# Fitting a nanobody to a Uma2 family endonuclease

This site on a cyanobacterial Uma2 family endonuclease mixes charged side chains, many of them glutamates, with patches of nonpolar surface. A binder has to cover greasy groups without stranding charges that would rather stay in water.

The target sequence: MILQAKNQLTLQEFLHLPPGEGDTTYELVEGQAIAKMPPKKFHSKLTRALLNLIEQLCATKGEVCPELAVSLTRDGQDWVPVPDIVYISNERLPSDWEKEGVCSVPPDLVIEIISPGQTFGAMM

The starting nanobody: EVQLQASGGGFVQPGGSLRLSCAASGSTFGLYRVGWFRQAPGKEREFVSAINWGGSGKSYYADSVKGRFTISRDNSKNTVYLQMNSLRAEDTATYYCAPANFGRRFFGKSYWGQGTQVTVSS

Modelled complex:
């Protein structure tokens, strides 16, 4: 019997990790907590502009959130991406939406703002 | 980087009212939603209310405070307010304001500050 190494994180272990150093966001990819690079000023300005636009267009029809962790499955493994912008319609919102936690439903829209120096794999 | 500072707590009798303030300073860049949270001794911190910083100003309330608390904002002062009416003993807690992006696990640093104490006692 080959035991899965304890250095691989389960979803629950990942969700209960202590906060990282600084203002660092982590994603769960193939059992590993992967740090997402902090955004640069241009990226943050664009994110704010898009959030405001989407909220103005869709405020009564759903929720738009920056950097919301989304709990998914990819290739049979837990995957917790943290997209730059997530939109979820009222029809899909979980009953516990207002509680602190990760999003348990697939969003209606995901936006990832690509900056110079970002690796392509970190954005999946 | 944004700093959020809560104030306005105090002592009040049951049925009384208080108004809390959350002043934002520094860069509000990236601040999307501001929330109120509270923690009583020996209990976990819990969500109270939130308001979107921009756009429509959509508001959110925990069931336990719905109808008694009202959240609002004044964009010209970079301040969010929590009007607390019909206060009860179970509302006694330290109140904090912080970003409320509903994915707190992923803000590696604490925005909780010192908070402001609300004590409801006869």
């Amino acid at each position: 019997m080959i035991l899965q190494a304890k250095n691989q994180l389960t979803l629950q272990e990942f969700l209960h990790l202590p906060p990282g150093e600084g203002d660092t966001t982590y994603e769960l990819v193939e059992g590993q907590a992967i740090a997402k690079m902090p955004p640069k000023k241009f990226h943050s300005k664009l994110t704010r502009a898009l959030l405001n636009l989407i909220e103005q267009l869709c405020a009564t029809k759903g929720e738009v959130c920056p950097e919301l962790a989304v709990s998914l499955t990819r290739d049979g493994q837990d995957w917790v991406p943290v997209p730059d912008i997530v939109y979820i319609s009222n029809e899909r919102l979980p009953s516990d939406w207002e509680k602190e936690g990760v999003c348990s439903v697939p969003p209606d829209l995901v936006i990832e703002i690509i900056s110079p120096g970002q690796t392509f794999g970190a954005m999946m | 980087e944004v700093q959020l500072q809560a104030s306005g707590g105090g002592f009040v009798q049951p049925g009384g009212s208080l108004r809390l303030s959350c002043a934002a300073s520094g860069s509000t860049f990236g601040l999307y939603r501001v929330g109120w949270f509270r923690q009583a001794p020996g209990k976990e911190r819990e969500f109270v209310s939130a308001i979107n910083w921009g756009g429509s100003g959509k508001s959110y309330y925990a069931d336990s405070v719905k109808g008694r608390f009202t959240i609002s904002r004044d964009n010209s002062k970079n301040t969010v307010y929590l009007q607390m009416n019909s206060l009860r003993a179970e509302d006694t807690a330290t109140y904090y304001c912080a970003p409320a992006n509903f994915g707190r696990r992923f803000f590696g640093k604490s925005y909780w500050g010192q908070g402001t104490q609300v004590t409801v006692s006869s």

Residues are numbered sequentially along each chain, with no antibody scheme. All structures here are modeled, so every effect on binding is a prediction. Each design is made from, and compared with, the best design so far.

## 1. What does R33H/F106Y do?

The binder's Arg33, in CDR1, forms a salt bridge with target Glu63, while Phe106, in CDR3, rests on target Phe14, Ala69 and Val102. Predicted affinity falls, and no reliable pose emerges. Losing the salt bridge may matter, but the two mutations can't be separated here.

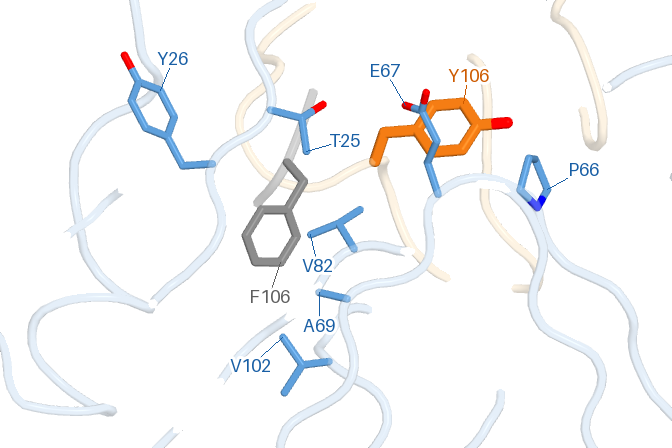
F106Y near target Pro66, Ala69 and Val102, with the old side chain gray, the new one orange and the target blue. Dashes in these pictures mark polar contacts in a single prediction; the text counts only contacts that most of the models share.

## 2. How does G54K/K58G/F106Y/F107G fare?

In CDR2, Gly54 grazes target Asn52 and Glu55, and Lys58 bonds to target Glu63 and the Ala59 backbone. In CDR3, Phe106 sits on its nonpolar patch and Phe107 brushes target Asp23 and Thr24. This is a poorer predicted binder, with an uncertain pose. Removing Lys58's charge is one possible cause.

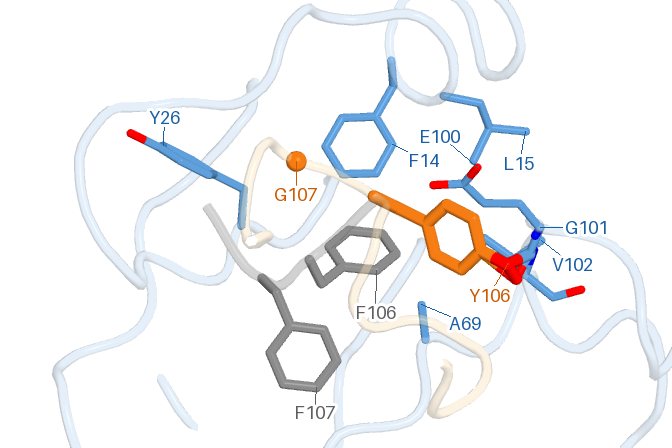
F106Y/F107G near target Phe14, Ala69 and Val102.

## 3. What about N52G/G54K/S56D/F106Y?

Besides changing Gly54 and Phe106 again, this replaces the binder's Asn52 and Ser56, both hydrogen-bonded to target Glu55. Predicted affinity drops, and the binder can't be placed reliably. Trading the glutamate's partners for a glycine and an acid may contribute.

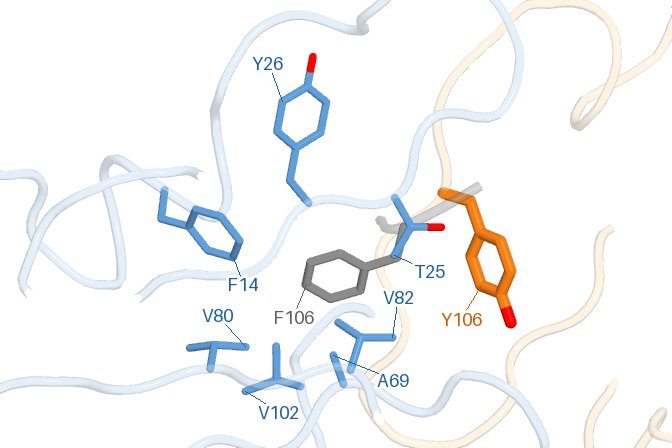
F106Y near target Phe14, Ala69 and Val82.

## 4. What happens with G54L?

The binder's Gly54 has no side chain and only skims the target helix at Asn52 and Glu55. Predicted affinity rises, and G54L is carried forward. Leucine lies against target Arg48, Leu51 and Asn52, probably covering surface that glycine left open. Nearby, binder Gly55 and Lys58 gain backbone hydrogen bonds to the helix.

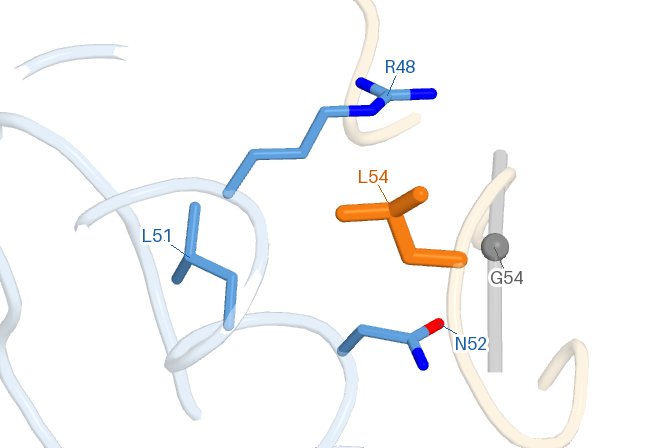
G54L beside target Arg48, Leu51 and Asn52.

## 5. What comes of W53F/N101L?

Trp53 in CDR2 lightly touches target Arg48, and Asn101 in CDR3 leans on target Pro66. The result is a poorer predicted binder. Neither replacement keeps a stable contact, and the pose shifts: binder Tyr32 leaves target Val64, and binder Phe102 moves from target Trp97 toward Arg48, Leu51 and Pro66. That rearrangement may be the cost.

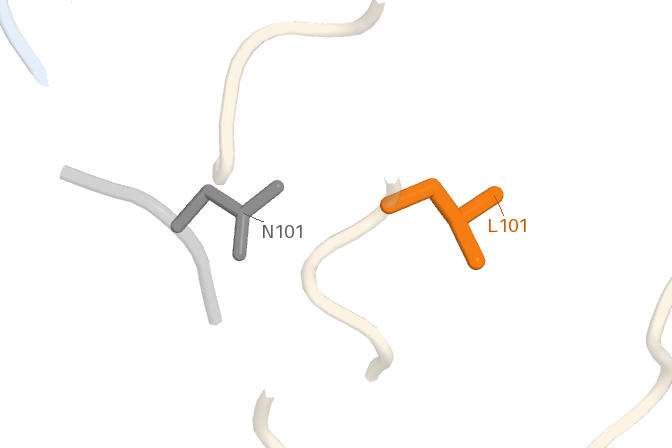
N101L with the old binder laid onto the new pose and no target residue near enough to draw.

## 6. How does G30E/L31W/G55Y/F107M fare?

In CDR1, Gly30 grazes target Arg48 and Leu31's backbone bonds to it. Gly55's backbone bonds to target Asn52, while Phe107 now has no lasting contact. Predicted affinity falls. In a shifted pose, the new Glu30 approaches target Asp23, and binder Ser56 and Lys58 lose backbone bonds to target Glu55. Repulsion and lost bonds could both contribute.

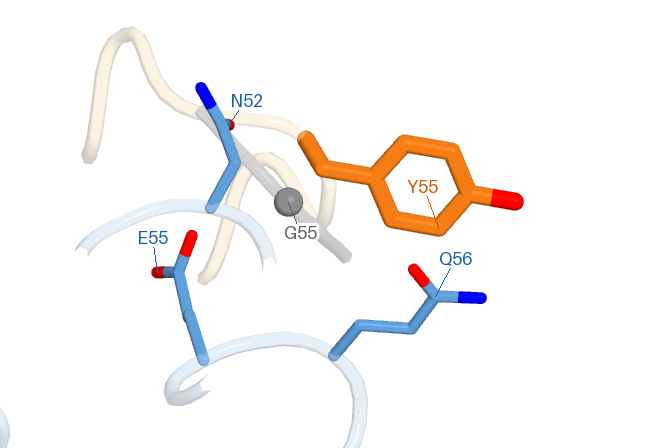
G55Y beside target Asn52, Glu55 and Gln56.

## 7. What does N101G/F102W do?

The binder's Asn101 touches target Pro66, and Phe102 nestles among target Leu68, Trp97 and Cys103. Predicted affinity is about unchanged, so the pair is not kept. Tryptophan reaches further, including to target Ile88 and Leu93, and bonds to the Glu100 backbone, while glycine gives up Pro66. The effects may cancel.

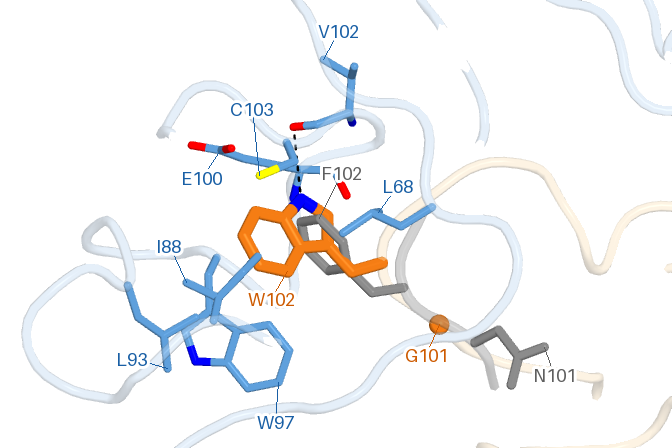
N101G/F102W near target Leu68, Ile88, Leu93 and Trp97.

## 8. What happens with S56D?

The binder's Ser56 hydrogen-bonds to target Glu55 and, through its backbone, to Glu55 and Gln56. Predicted affinity falls sharply, leaving no dependable pose. Aspartate probably suits this spot badly because it replaces a hydrogen-bond donor with a negative charge beside a glutamate.

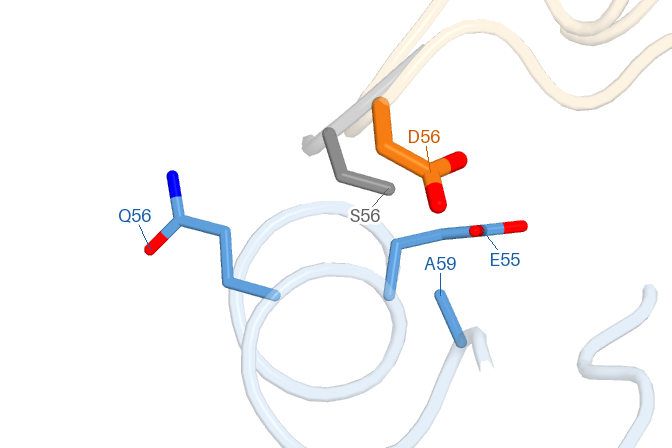
S56D beside target Glu55, Gln56 and Ala59.

## 9. And with S56D/F102Y?

The same replacement of Glu55's serine partner comes with a hydroxyl on binder Phe102, which faces target Leu68, Trp97 and Cys103. This is a much poorer predicted binder, again without a clear pose. S56D does that alone, so we learn little about tyrosine.

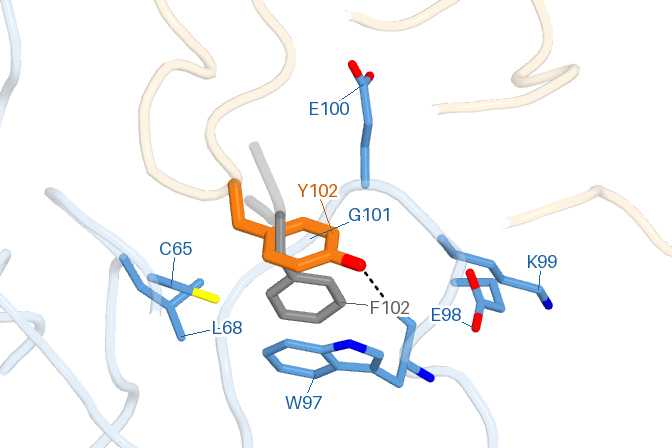
F102Y near target Cys65, Leu68 and Trp97.

## 10. What comes of R104L/R105Y?

Neither of these CDR3 arginines holds a steady contact with the target. The design is a better predicted binder, and both mutations are kept. The pose shifts: Leu104 rests on target Glu98, binder Gly103 pairs backbones with target Glu100, and binder Phe102 reaches target Leu93. Tyr105 finds no stable partner, so the gain may come from reseating the loop.

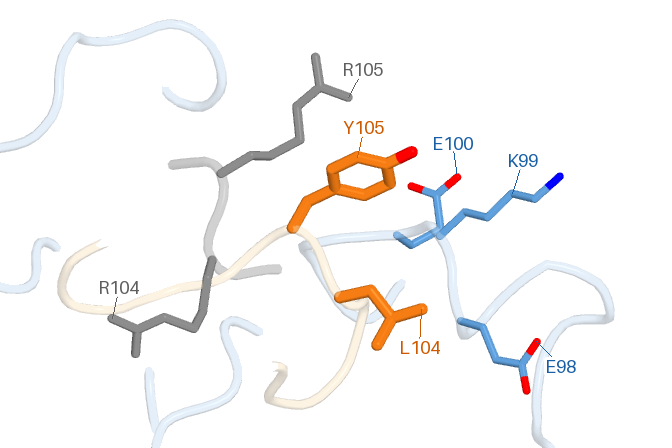
R104L/R105Y near target Glu98, Lys99 and Glu100, with the old binder laid onto the new pose.

## 11. What does Y32F do?

Tyr32 in CDR1 lies across target Leu51, Glu55, Val64 and Pro66, and hydrogen-bonds to the Val64 backbone. Predicted affinity holds about level, and tyrosine stays for now. Phenylalanine loses that bond and the Glu55 contact but keeps the nonpolar ones, suggesting that the ring matters more than the hydroxyl.

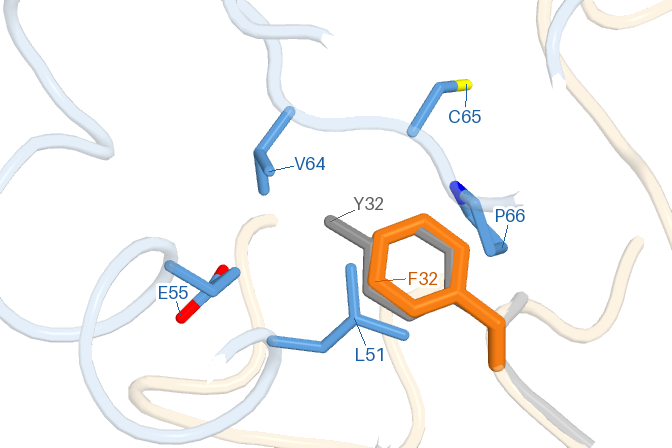
Y32F among target Leu51, Val64 and Pro66.

## 12. How does G55Y fare alone?

The binder's Gly55 uses its backbone to bond to target Asn52. With tyrosine there, predicted affinity declines. The bond survives and the ring meets target Gln56, but binder Tyr32 loses hold of target Val64. The added bulk may nudge the binder away from a better contact.

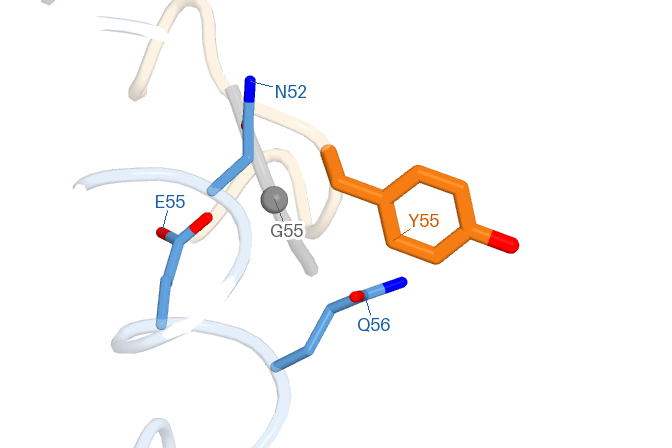
G55Y next to target Asn52, Glu55 and Gln56.

## 13. What about R33H alone?

This time only the binder arginine paired with target Glu63 changes. Predicted affinity plunges, and no trustworthy pose remains. Histidine is shorter and mostly uncharged at neutral pH, so it probably can't sustain the salt bridge.

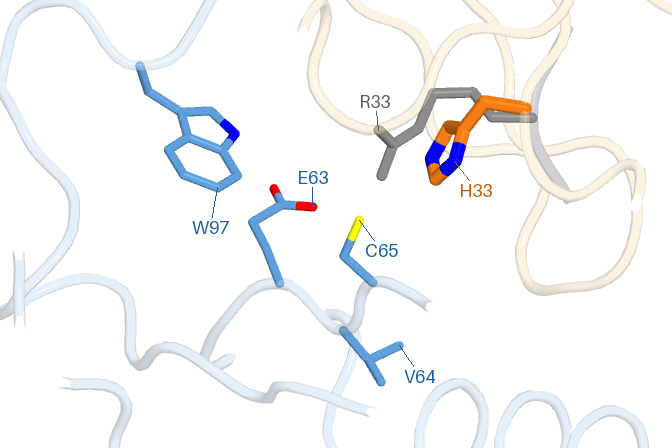
R33H near target Glu63, Val64 and Trp97.

## 14. What happens with S56R/K58W/L104Y/F106K?

The binder's Ser56 bonds to target Glu55, and Lys58 to target Glu63 and the backbones of Ala59 and Gly62. Leu104 touches target Glu98, while Phe106 now lacks a steady contact. This is a far poorer predicted binder with an unresolved pose. Bulky replacements may break CDR2's polar network, though no mutation is isolated.

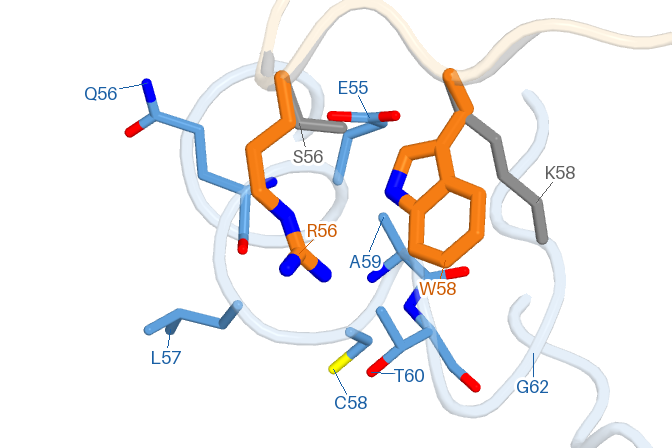
S56R/K58W near target Glu55, Gln56, Ala59 and Gly62.

## 15. What does F29D/Y32F/Y105R/K109N do?

In CDR1, Phe29 lies on target Ser44, Lys45 and Arg48, and Tyr32 covers the patch around target Val64. In CDR3, Tyr105 and Lys109 have no regular partners. Predicted affinity rises, and all four mutations are carried forward.

The restored Arg105 forms a salt bridge with target Glu98, and both it and Leu104 bond to that residue's backbone. Phe32 adds target Cys65, Asp29 keeps only a backbone bond to target Arg48, and Asn109 stays unengaged. The Glu98 contacts are a plausible explanation, but the credit belongs to the set.

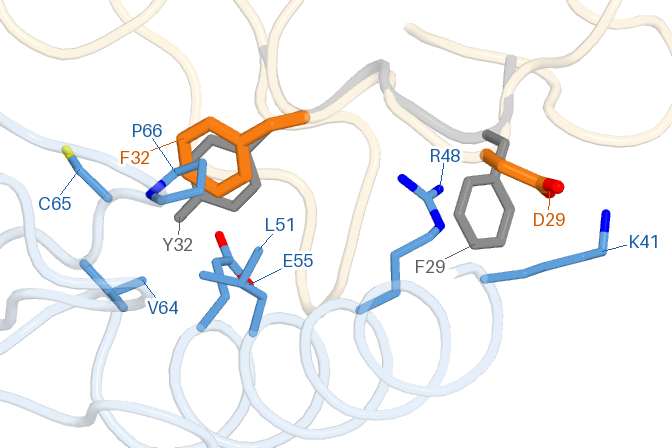
F29D/Y32F near target Arg48, Leu51, Val64 and Pro66.

## 16. How does L31T/N52Y fare?

The binder's Leu31 makes a backbone bond to target Arg48, and its Asn52 touches and hydrogen-bonds to target Glu55. Predicted affinity falls steeply, with no convincing pose. Tyrosine may not fit asparagine's place, though L31T could also contribute.

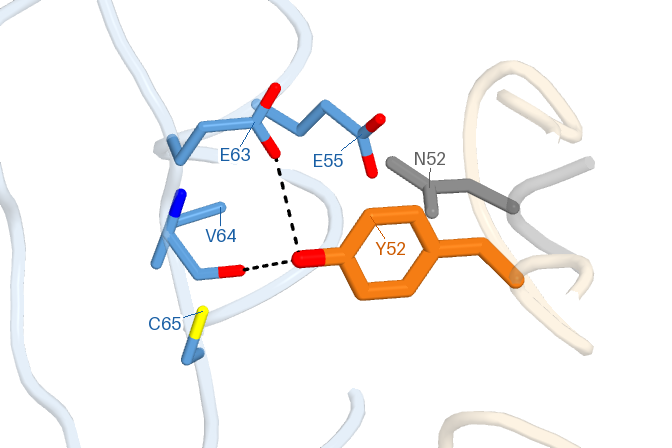
N52Y near target Glu55, Glu63 and Val64.

## 17. What comes of N52S?

Here the binder's Asn52, partner to target Glu55, becomes a smaller polar residue. The design is a much poorer predicted binder. Serine still bonds to Glu55, but the pose shifts and binder Ser56 loses its backbone bonds to target Glu55 and Gln56. Asparagine's particular length and shape seem to keep CDR2 in position.

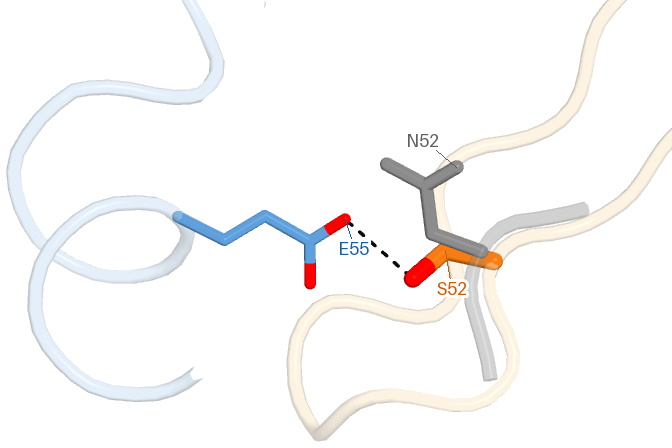
N52S beside target Glu55.

## What this target wants

The best design overall is design 15, which differs from the start by F29D/Y32F/G54L/R104L/K109N. It has a confidently modeled interface and is a far better predicted binder.

Its sequence: EVQLQASGGGFVQPGGSLRLSCAASGSTDGLFRVGWFRQAPGKEREFVSAINWLGSGKSYYADSVKGRFTISRDNSKNTVYLQMNSLRAEDTATYYCAPANFGLRFFGNSYWGQGTQVTVSS

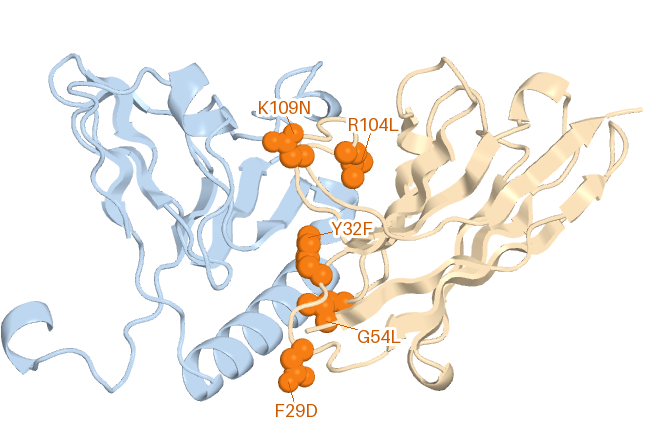
The final complex, with the target pale blue, the binder pale orange and side chains that differ from the start as orange spheres.

The predictions favor well-fitted partners for the target's glutamates. Binder Arg33, joined by Lys58 and Tyr60, meets target Glu63, while binder Asn52 and Ser56 hold target Glu55. In CDR3, Gly103, Leu104 and Arg105 follow the backbone at target Glu98 and Glu100, with the arginine adding a salt bridge.

Between these polar contacts, they favor nonpolar cover: leucine at binder position 54 against the helix, an aromatic ring at 32 over target Leu51, Val64 and Pro66, and another at 102 among target Leu68, Leu93 and Trp97.

They argue against histidine at binder position 33, serine at 52, tyrosine at 55 and aspartate at 56. On this site, even a modest change to a glutamate's partner can carry a large predicted cost.